# Mutating a nanobody against a Terriglobia cytochrome c domain protein

The starting design was a 124-residue nanobody, modelled against helices and loops of a Planctomycete-type cytochrome c domain-containing protein from a Terriglobia bacterium.

Target sequence: MRLALFLFAAPLFAKVNFVRDVKPILETYCVRCHGDERAMKHFRVDRKEWAMRRITPGNPDDSTLYLSAKTGFMPPGPEKIPPERLETLRRWIAEGARWPKNLQLRPAPR

Starting nanobody: DVQLVESGGGLVQPGGSLRLSCAYSGSGFRLLIVDWYRQAPGKERELVAGINVGRTNYADSTNYADSVKGRFTISRDSAKNTVYLQMNSLKPEDTAVYYCNAYVRRGTQLYEYWGQGTQVTVSS

This is the structural model for those sequences.
Amino acid sequence: MRLALFLFAAPLFAKVNFVRDVKPILETYCVRCHGDERAMKHFRVDRKEWAMRRITPGNPDDSTLYLSAKTGFMPPGPEKIPPERLETLRRWIAEGARWPKNLQLRPAPR
Amino acid sequence: DVQLVESGGGLVQPGGSLRLSCAYSGSGFRLLIVDWYRQAPGKERELVAGINVGRTNYADSTNYADSVKGRFTISRDSAKNTVYLQMNSLKPEDTAVYYCNAYVRRGTQLYEYWGQGTQVTVSS
Repeated sequence: MRLALFLFAAPLFAKVNFVRDVKPILETYCVRCHGDERAMKHFRVDRKEWAMRRITPGNPDDSTLYLSAKTGFMPPGPEKIPPERLETLRRWIAEGARWPKNLQLRPAPR
Repeated sequence: DVQLVESGGGLVQPGGSLRLSCAYSGSGFRLLIVDWYRQAPGKERELVAGINVGRTNYADSTNYADSVKGRFTISRDSAKNTVYLQMNSLKPEDTAVYYCNAYVRRGTQLYEYWGQGTQVTVSS
């Protein structure tokens, strides 16, 4: 008589890697206006301590960095963050928004 | 709609203390961020201190401009719907109009609000 074991295994997703996955997004869409040379709205995203002003780790829906990007409030103008990159940001925040110590971001080339 | 009302400004001598209050009111929103900004005559408005409101199981997080670290403390009393800025060891360069700023969420939408400001003057 075979005992049927009902295991509900959640799929195991690889964690979002900040350097590989998140840094390019922030450098492409955010840092030019929110970085060392320019800090629009008195907000910087080029360093961990500044970016954490707009991030609630574990809660993307309360993180104004993510919420403003998702709603299209930021970046201003017609170029918006693509949906797959928005999902990467959401997952990164949901996983705890890990950011390597002393890593400063720079604007991506246009 | 959301309203922010600042209070607690005034004239104080150098080395003195003041506590500013930002009372927020309204319904149907989730408070996300409250910031204190200041603007001195002829200068751009600058961030002084901010509080990111924690959700269940997360504490609020705070941040400060370098010029006020160790002298100013931001705090929140959710029962009174008020954010405070305790300002100690005041200096003449702290003279400015202080503004409360908030970000809130209603459903899926983000909104920004400003108070009308309160004057702080530090003069001997």

Nothing was tested at the bench, so all structures and binding effects here are computed predictions. Numbering is sequential along each chain and follows no antibody scheme.

In CDR1, binder R30 and D35 formed salt bridges with target D62 and R53 respectively, while binder L32 and I33 lay against target T64. In CDR2, binder N52 hydrogen-bonded to target R53, I55 and T56. CDR3 reached target D61, D62, T64 and L67, and the framework leaned on target H42 and R53. Each trial was built on and compared with the best design so far, called the reference.

## Trial 1: T108R

The variant with T to R at position 108 looked like a worse predicted binder than the reference. The threonine had only grazed target L67 and T71, and the variant could not be placed reliably. Repulsion from target K70 is one possible cause.

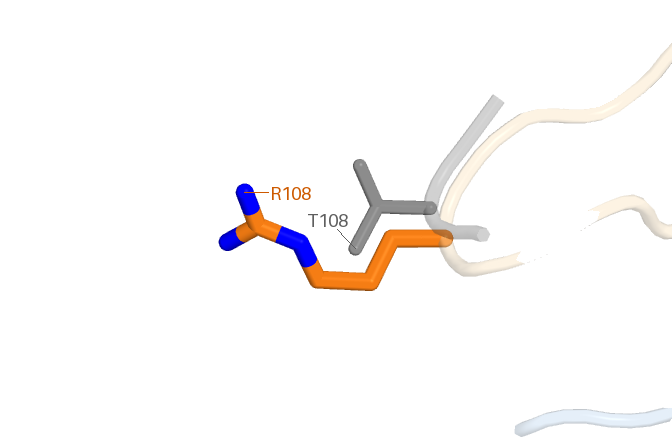
Binder T108R, with the old side chain gray and the new one orange; target residues, blue in close-ups, are too distant to appear here. Only one of the repeated predictions is pictured each time, with dashes for its possible hydrogen bonds; a bond that most other predictions lack is treated as absent in the text.

## Trial 2: N52Y

My reading of the prediction is that N to Y at position 52 weakened binding. The asparagine had hydrogen-bonded to target T56 and the backbone of target R53 and I55. No dependable pose emerged with tyrosine, whose ring probably could not reproduce that compact network.

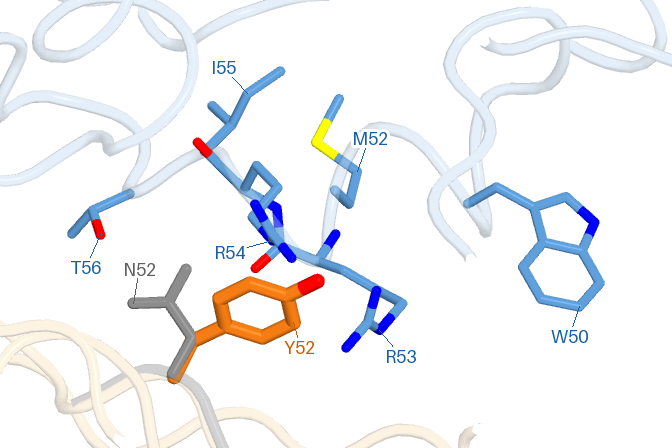
Binder N52Y laid onto the earlier pose, beside target W50 and M52 through T56.

## Trial 3: D35S

After D to S at position 35, the binder was predicted to hold the target more loosely than the reference did. The aspartate had formed a salt bridge with target R53. Serine is neutral and perhaps too short to reach that arginine, though the variant's placement was uncertain.

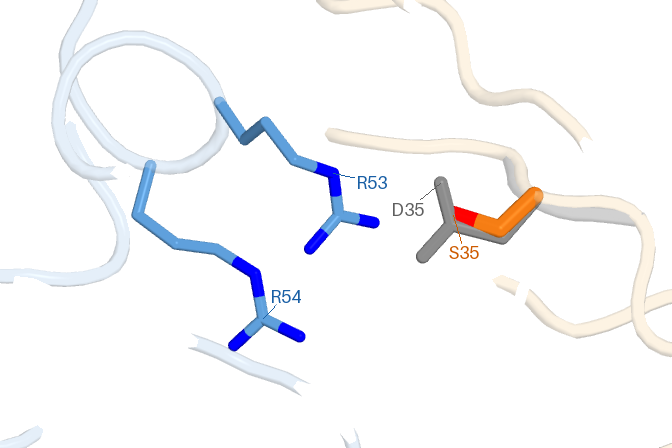
Binder D35S laid onto the earlier pose, with target R53 and R54.

## Trial 4: I33N and T108Q

With I to N at position 33 and T to Q at position 108, the modelled variant looked like a far better binder and became the reference.

Binder I33 had rested against target R54 and T64. Asparagine kept the packing on target R54 and made hydrogen bonds, which an isoleucine side chain cannot, to target T64 and the R53 backbone. Binder Q108 reached target K70 with another hydrogen bond. Both mutations plausibly suited this polar surface, but their shares of the gain were not separated.

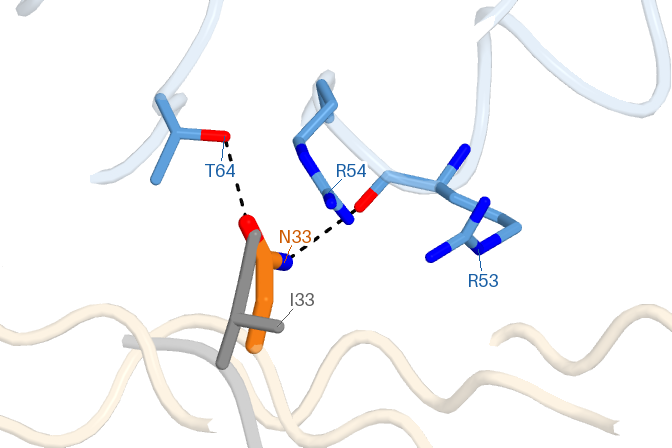
Binder I33N with target R53, R54 and T64.

## Trial 5: R30N

Going by the model, R to N at position 30 weakened binding. Arginine had packed against target D62 and paired with its charge, whereas the shorter, neutral asparagine hardly reached it. Binder N33 also lost its bond to the target R53 backbone, so the cost may have spread along the loop.

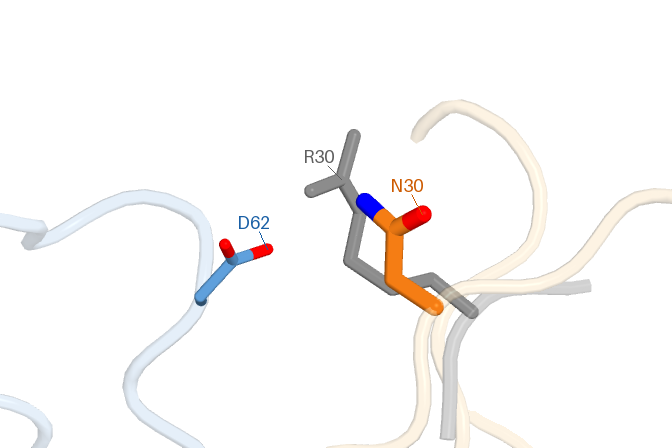
Binder R30N beside target D62.

## Trial 6: N33L and Q108T

After N to L at position 33 and Q to T at position 108, the predicted grip was far looser than the reference's. Leucine still lay against target R54, but the hydrogen bonds from both positions disappeared, and threonine only brushed target T71. This near reversal of trial 4 again pointed to those polar contacts.

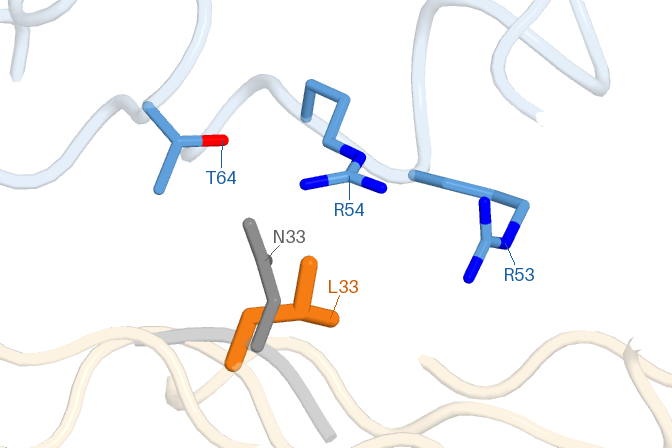
Binder N33L with target R53, R54 and T64.

## Trial 7: L32F and Y58L

The variant with L to F at position 32 and Y to L at position 58 looked far worse in the prediction. Binder L32 had sat against target D62 and T64, and binder Y58 against target T56 and P57. Without a trustworthy pose, I could not distinguish crowding at the first site from lost packing at the second.

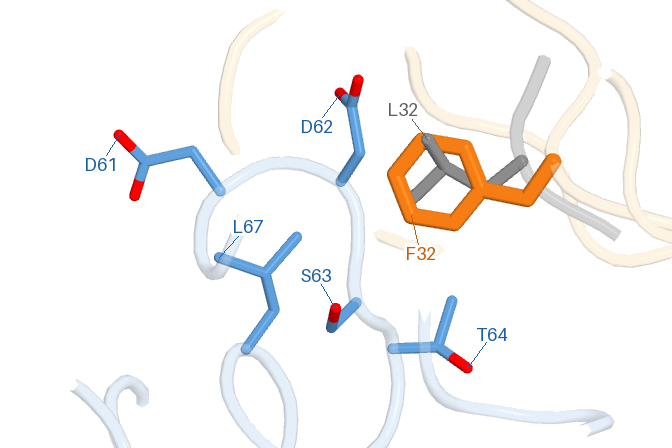
Binder L32F with target D61 through T64 and L67.

## Trial 8: L32R

My guess from the model is that L to R at position 32 greatly weakened binding. Arginine might seem a natural partner for target D62, but the variant found no convincing placement. The leucine's spot against target D62 and T64 may need a compact, nonpolar side chain.

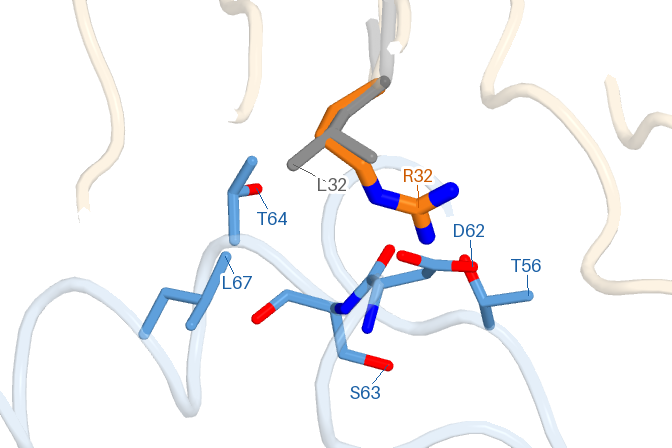
Binder L32R laid onto the earlier pose, near target T56, D62, S63, T64 and L67.

## Trial 9: G50I, G54S and Y58L

After G to I at position 50, G to S at position 54 and Y to L at position 58, the computed hold was far looser than the reference's.

Isoleucine packed against target R53, which glycine had hardly touched. However, serine only skimmed target D62, and leucine traded the tyrosine's packing on target T56 and P57 for a glancing contact with target N59. Binder L32 shifted from target D62 and T64 to L67, and binder N33 lost its bond to the target backbone. New contacts with target D61 apparently did not compensate. No single mutation could be blamed, although Y58L had now appeared in two large losses.

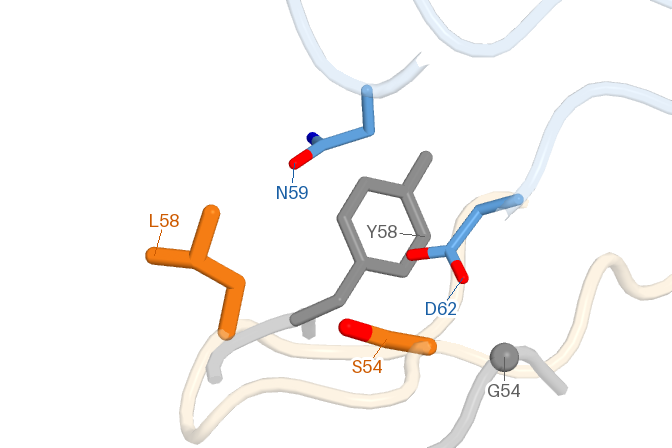
Binder Y58L and G54S near target N59 and D62, with the old binder laid onto the new pose.

## Trial 10: G54R, R105N and Q108E

The variant with G to R at position 54, R to N at position 105 and Q to E at position 108 looked like a better predicted binder. All three mutations were carried into the new reference.

Where glycine had offered little, binder R54 lay along target T56 and formed a salt bridge with target D62. Binder N105 gave up the arginine's bridge to that same aspartate but kept its contacts with the target D61 backbone and L67. Binder E108 turned the hydrogen bond with target K70 into a salt bridge, although it sat near the like charge of target D61. The rearranged charges probably matched the surface better overall.

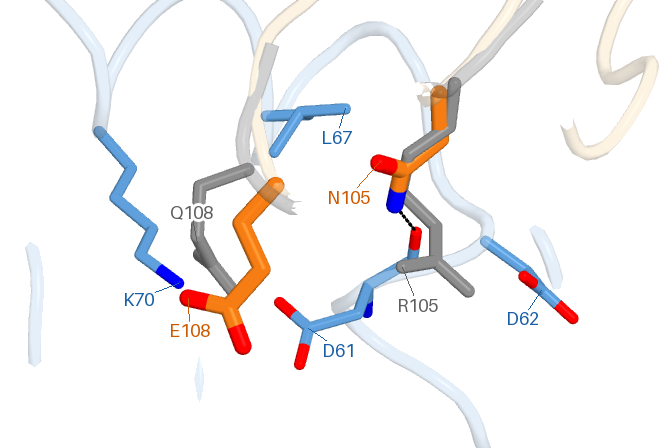
Binder R105N and Q108E with target D61, D62, L67 and K70.

## Trial 11: N33D, Y103N and L110Q

As I read the prediction, N to D at position 33, Y to N at position 103 and L to Q at position 110 left binding about unchanged, so the reference stayed. Binder D33 gained salt bridges with target R53 and R54 and kept the bond to target T64, but lost the backbone bond. Binder N103 no longer packed against target R54, nor binder Q110 against target T64. Gains and losses may have cancelled.

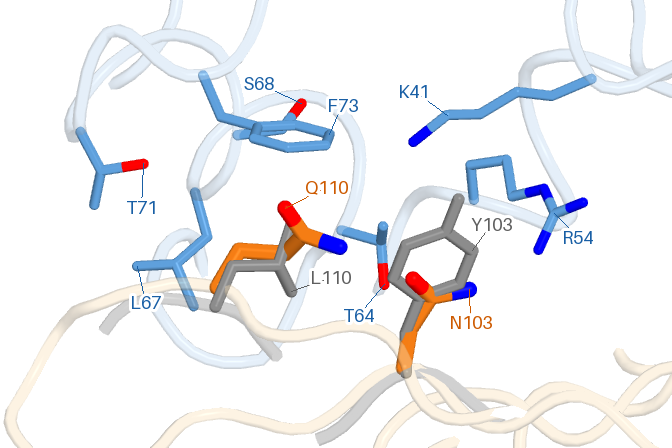
Binder L110Q and Y103N amid target residues including R54, T64, L67 and S68.

## Trial 12: D35N

After D to N at position 35, the binder was expected to hold on about as tightly as the reference, which was retained. Salt bridges with target R53 and R54 gave way to a hydrogen bond with target R53. Alongside the serine result in an earlier background, this suggested that polar reach mattered more than charge.

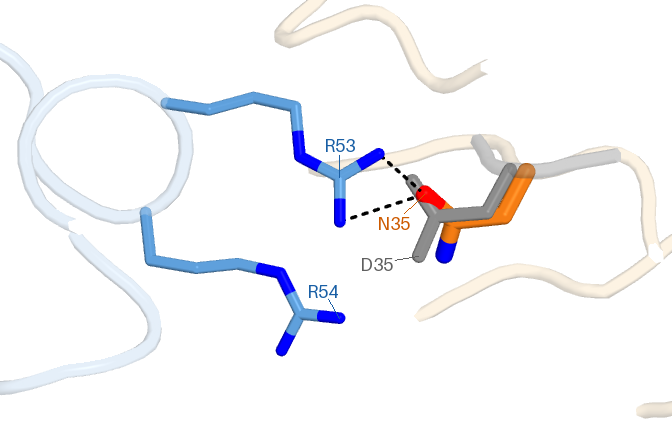
Binder D35N with target R53 and R54.

## Trial 13: Y103K

The variant with Y to K at position 103 looked neither better nor worse in the model and was not kept. Lysine preserved the packing on target T64, but replaced the ring's contact with target R54 with a nearby positive charge. New packing elsewhere, including binder Q109 on target T71, may have offset that.

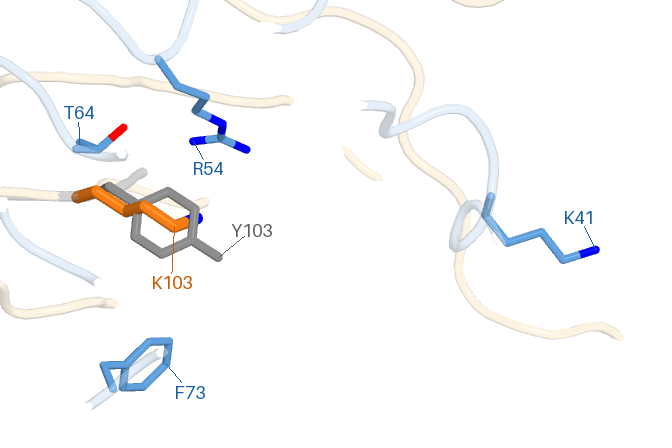
Binder Y103K with target K41, R54, T64 and F73.

## Trial 14: Y103H, N105R and L110P

Judging by the prediction, Y to H at position 103, N to R at position 105 and L to P at position 110 made little difference to binding, and the reference stood. Histidine hydrogen-bonded to target R54, and arginine restored a salt bridge to target D62. Proline kept target L67 but exchanged target T64 and S68 for T71. With binder R54 already paired to target D62, another arginine there perhaps added little.

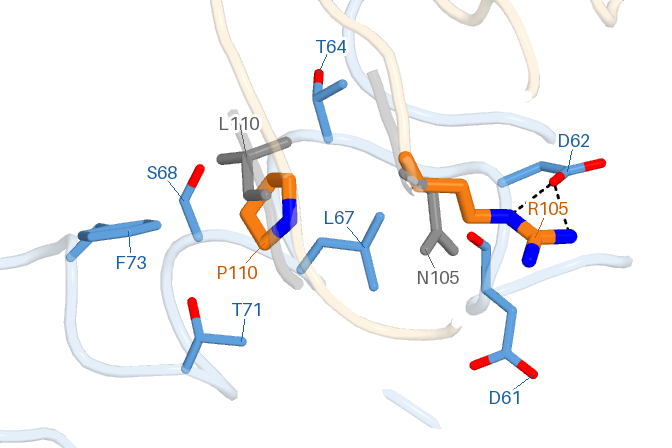
Binder L110P and N105R amid target residues including D61, D62, L67 and T71.

## Trial 15: L110D

After L to D at position 110, the modelled binder held on far more loosely than the reference. Leucine had covered target T64, L67 and S68. The variant had no reliable pose, but burying a carboxylate there would likely strip away its water without supplying a countercharge. The neutral glutamine and proline had both been tolerated in combinations.

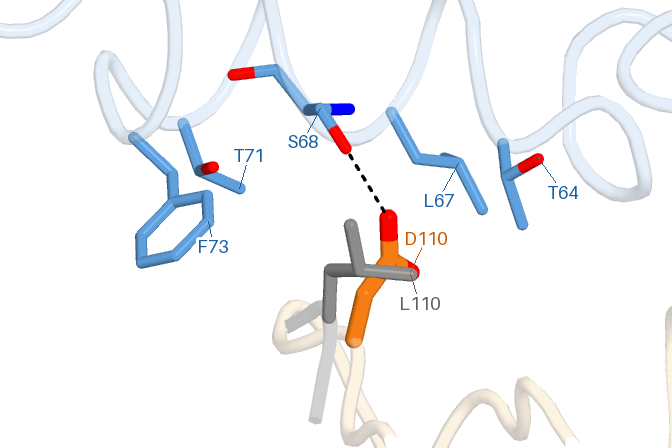
Binder L110D with target T64, L67, S68, T71 and F73.

## Trial 16: G50V

The variant with G to V at position 50 looked like a better predicted binder and became the reference. Glycine had scarcely met target R53, whereas valine nestled against target W50, R53 and R54, probably filling a gap beside the ring and the arginines' nonpolar stems. Binder N33 gained a hydrogen bond to target R54, while binder R45 lost one to target H42. Isoleucine had also packed here in trial 9, where either its extra bulk or the accompanying mutations could explain the loss.

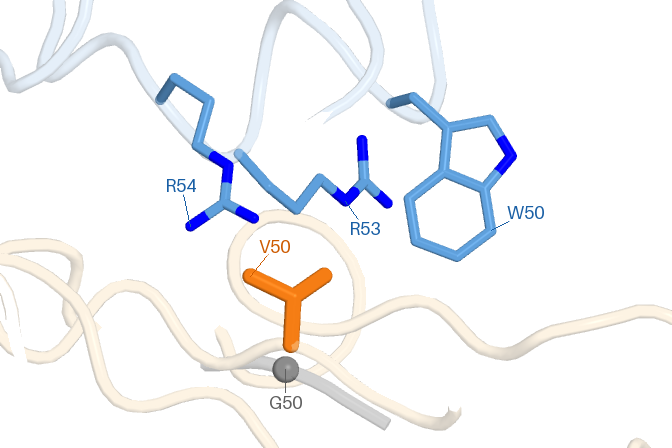
Binder G50V with target W50, R53 and R54.

## The final design and what this target wants

The best design came from trial 16 and carried I33N, G50V, G54R, R105N and T108E. It was predicted to bind far better than the start, with a confidently modelled interface.

Final nanobody: DVQLVESGGGLVQPGGSLRLSCAYSGSGFRLLNVDWYRQAPGKERELVAVINVRRTNYADSTNYADSVKGRFTISRDSAKNTVYLQMNSLKPEDTAVYYCNAYVNRGEQLYEYWGQGTQVTVSS

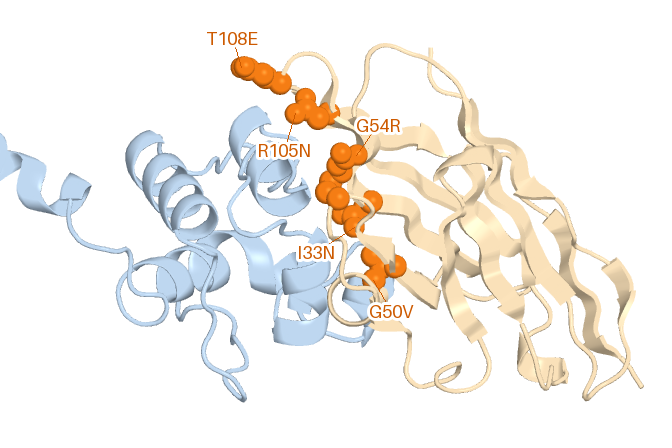
The final complex, with the target pale blue, the binder pale orange and side chains changed from the start as orange spheres.

The predictions favor a polar network around target R53 through T56 and T64, supplied by asparagines at binder positions 33 and 52 and aspartate or asparagine at 35. They also favor matched charges, with binder arginines at 30 and 54 facing target D62 and glutamate at 108 facing target K70. The support for binder positions 33, 54 and 108 came from combined mutations.

For packing, they favor medium-sized nonpolar side chains: binder V50 against target W50 and its neighboring arginines, binder L32 beside target D62, and binder L110 over target T64, L67 and S68. Binder positions 103 and 105 appear more forgiving.

On the binder, the predictions argue against arginine at 32 or 108, aspartate at 110, tyrosine at 52, serine at 35 and asparagine at 30. Keeping Y58 and a polar residue at 33 also looks prudent, though neither was tested alone.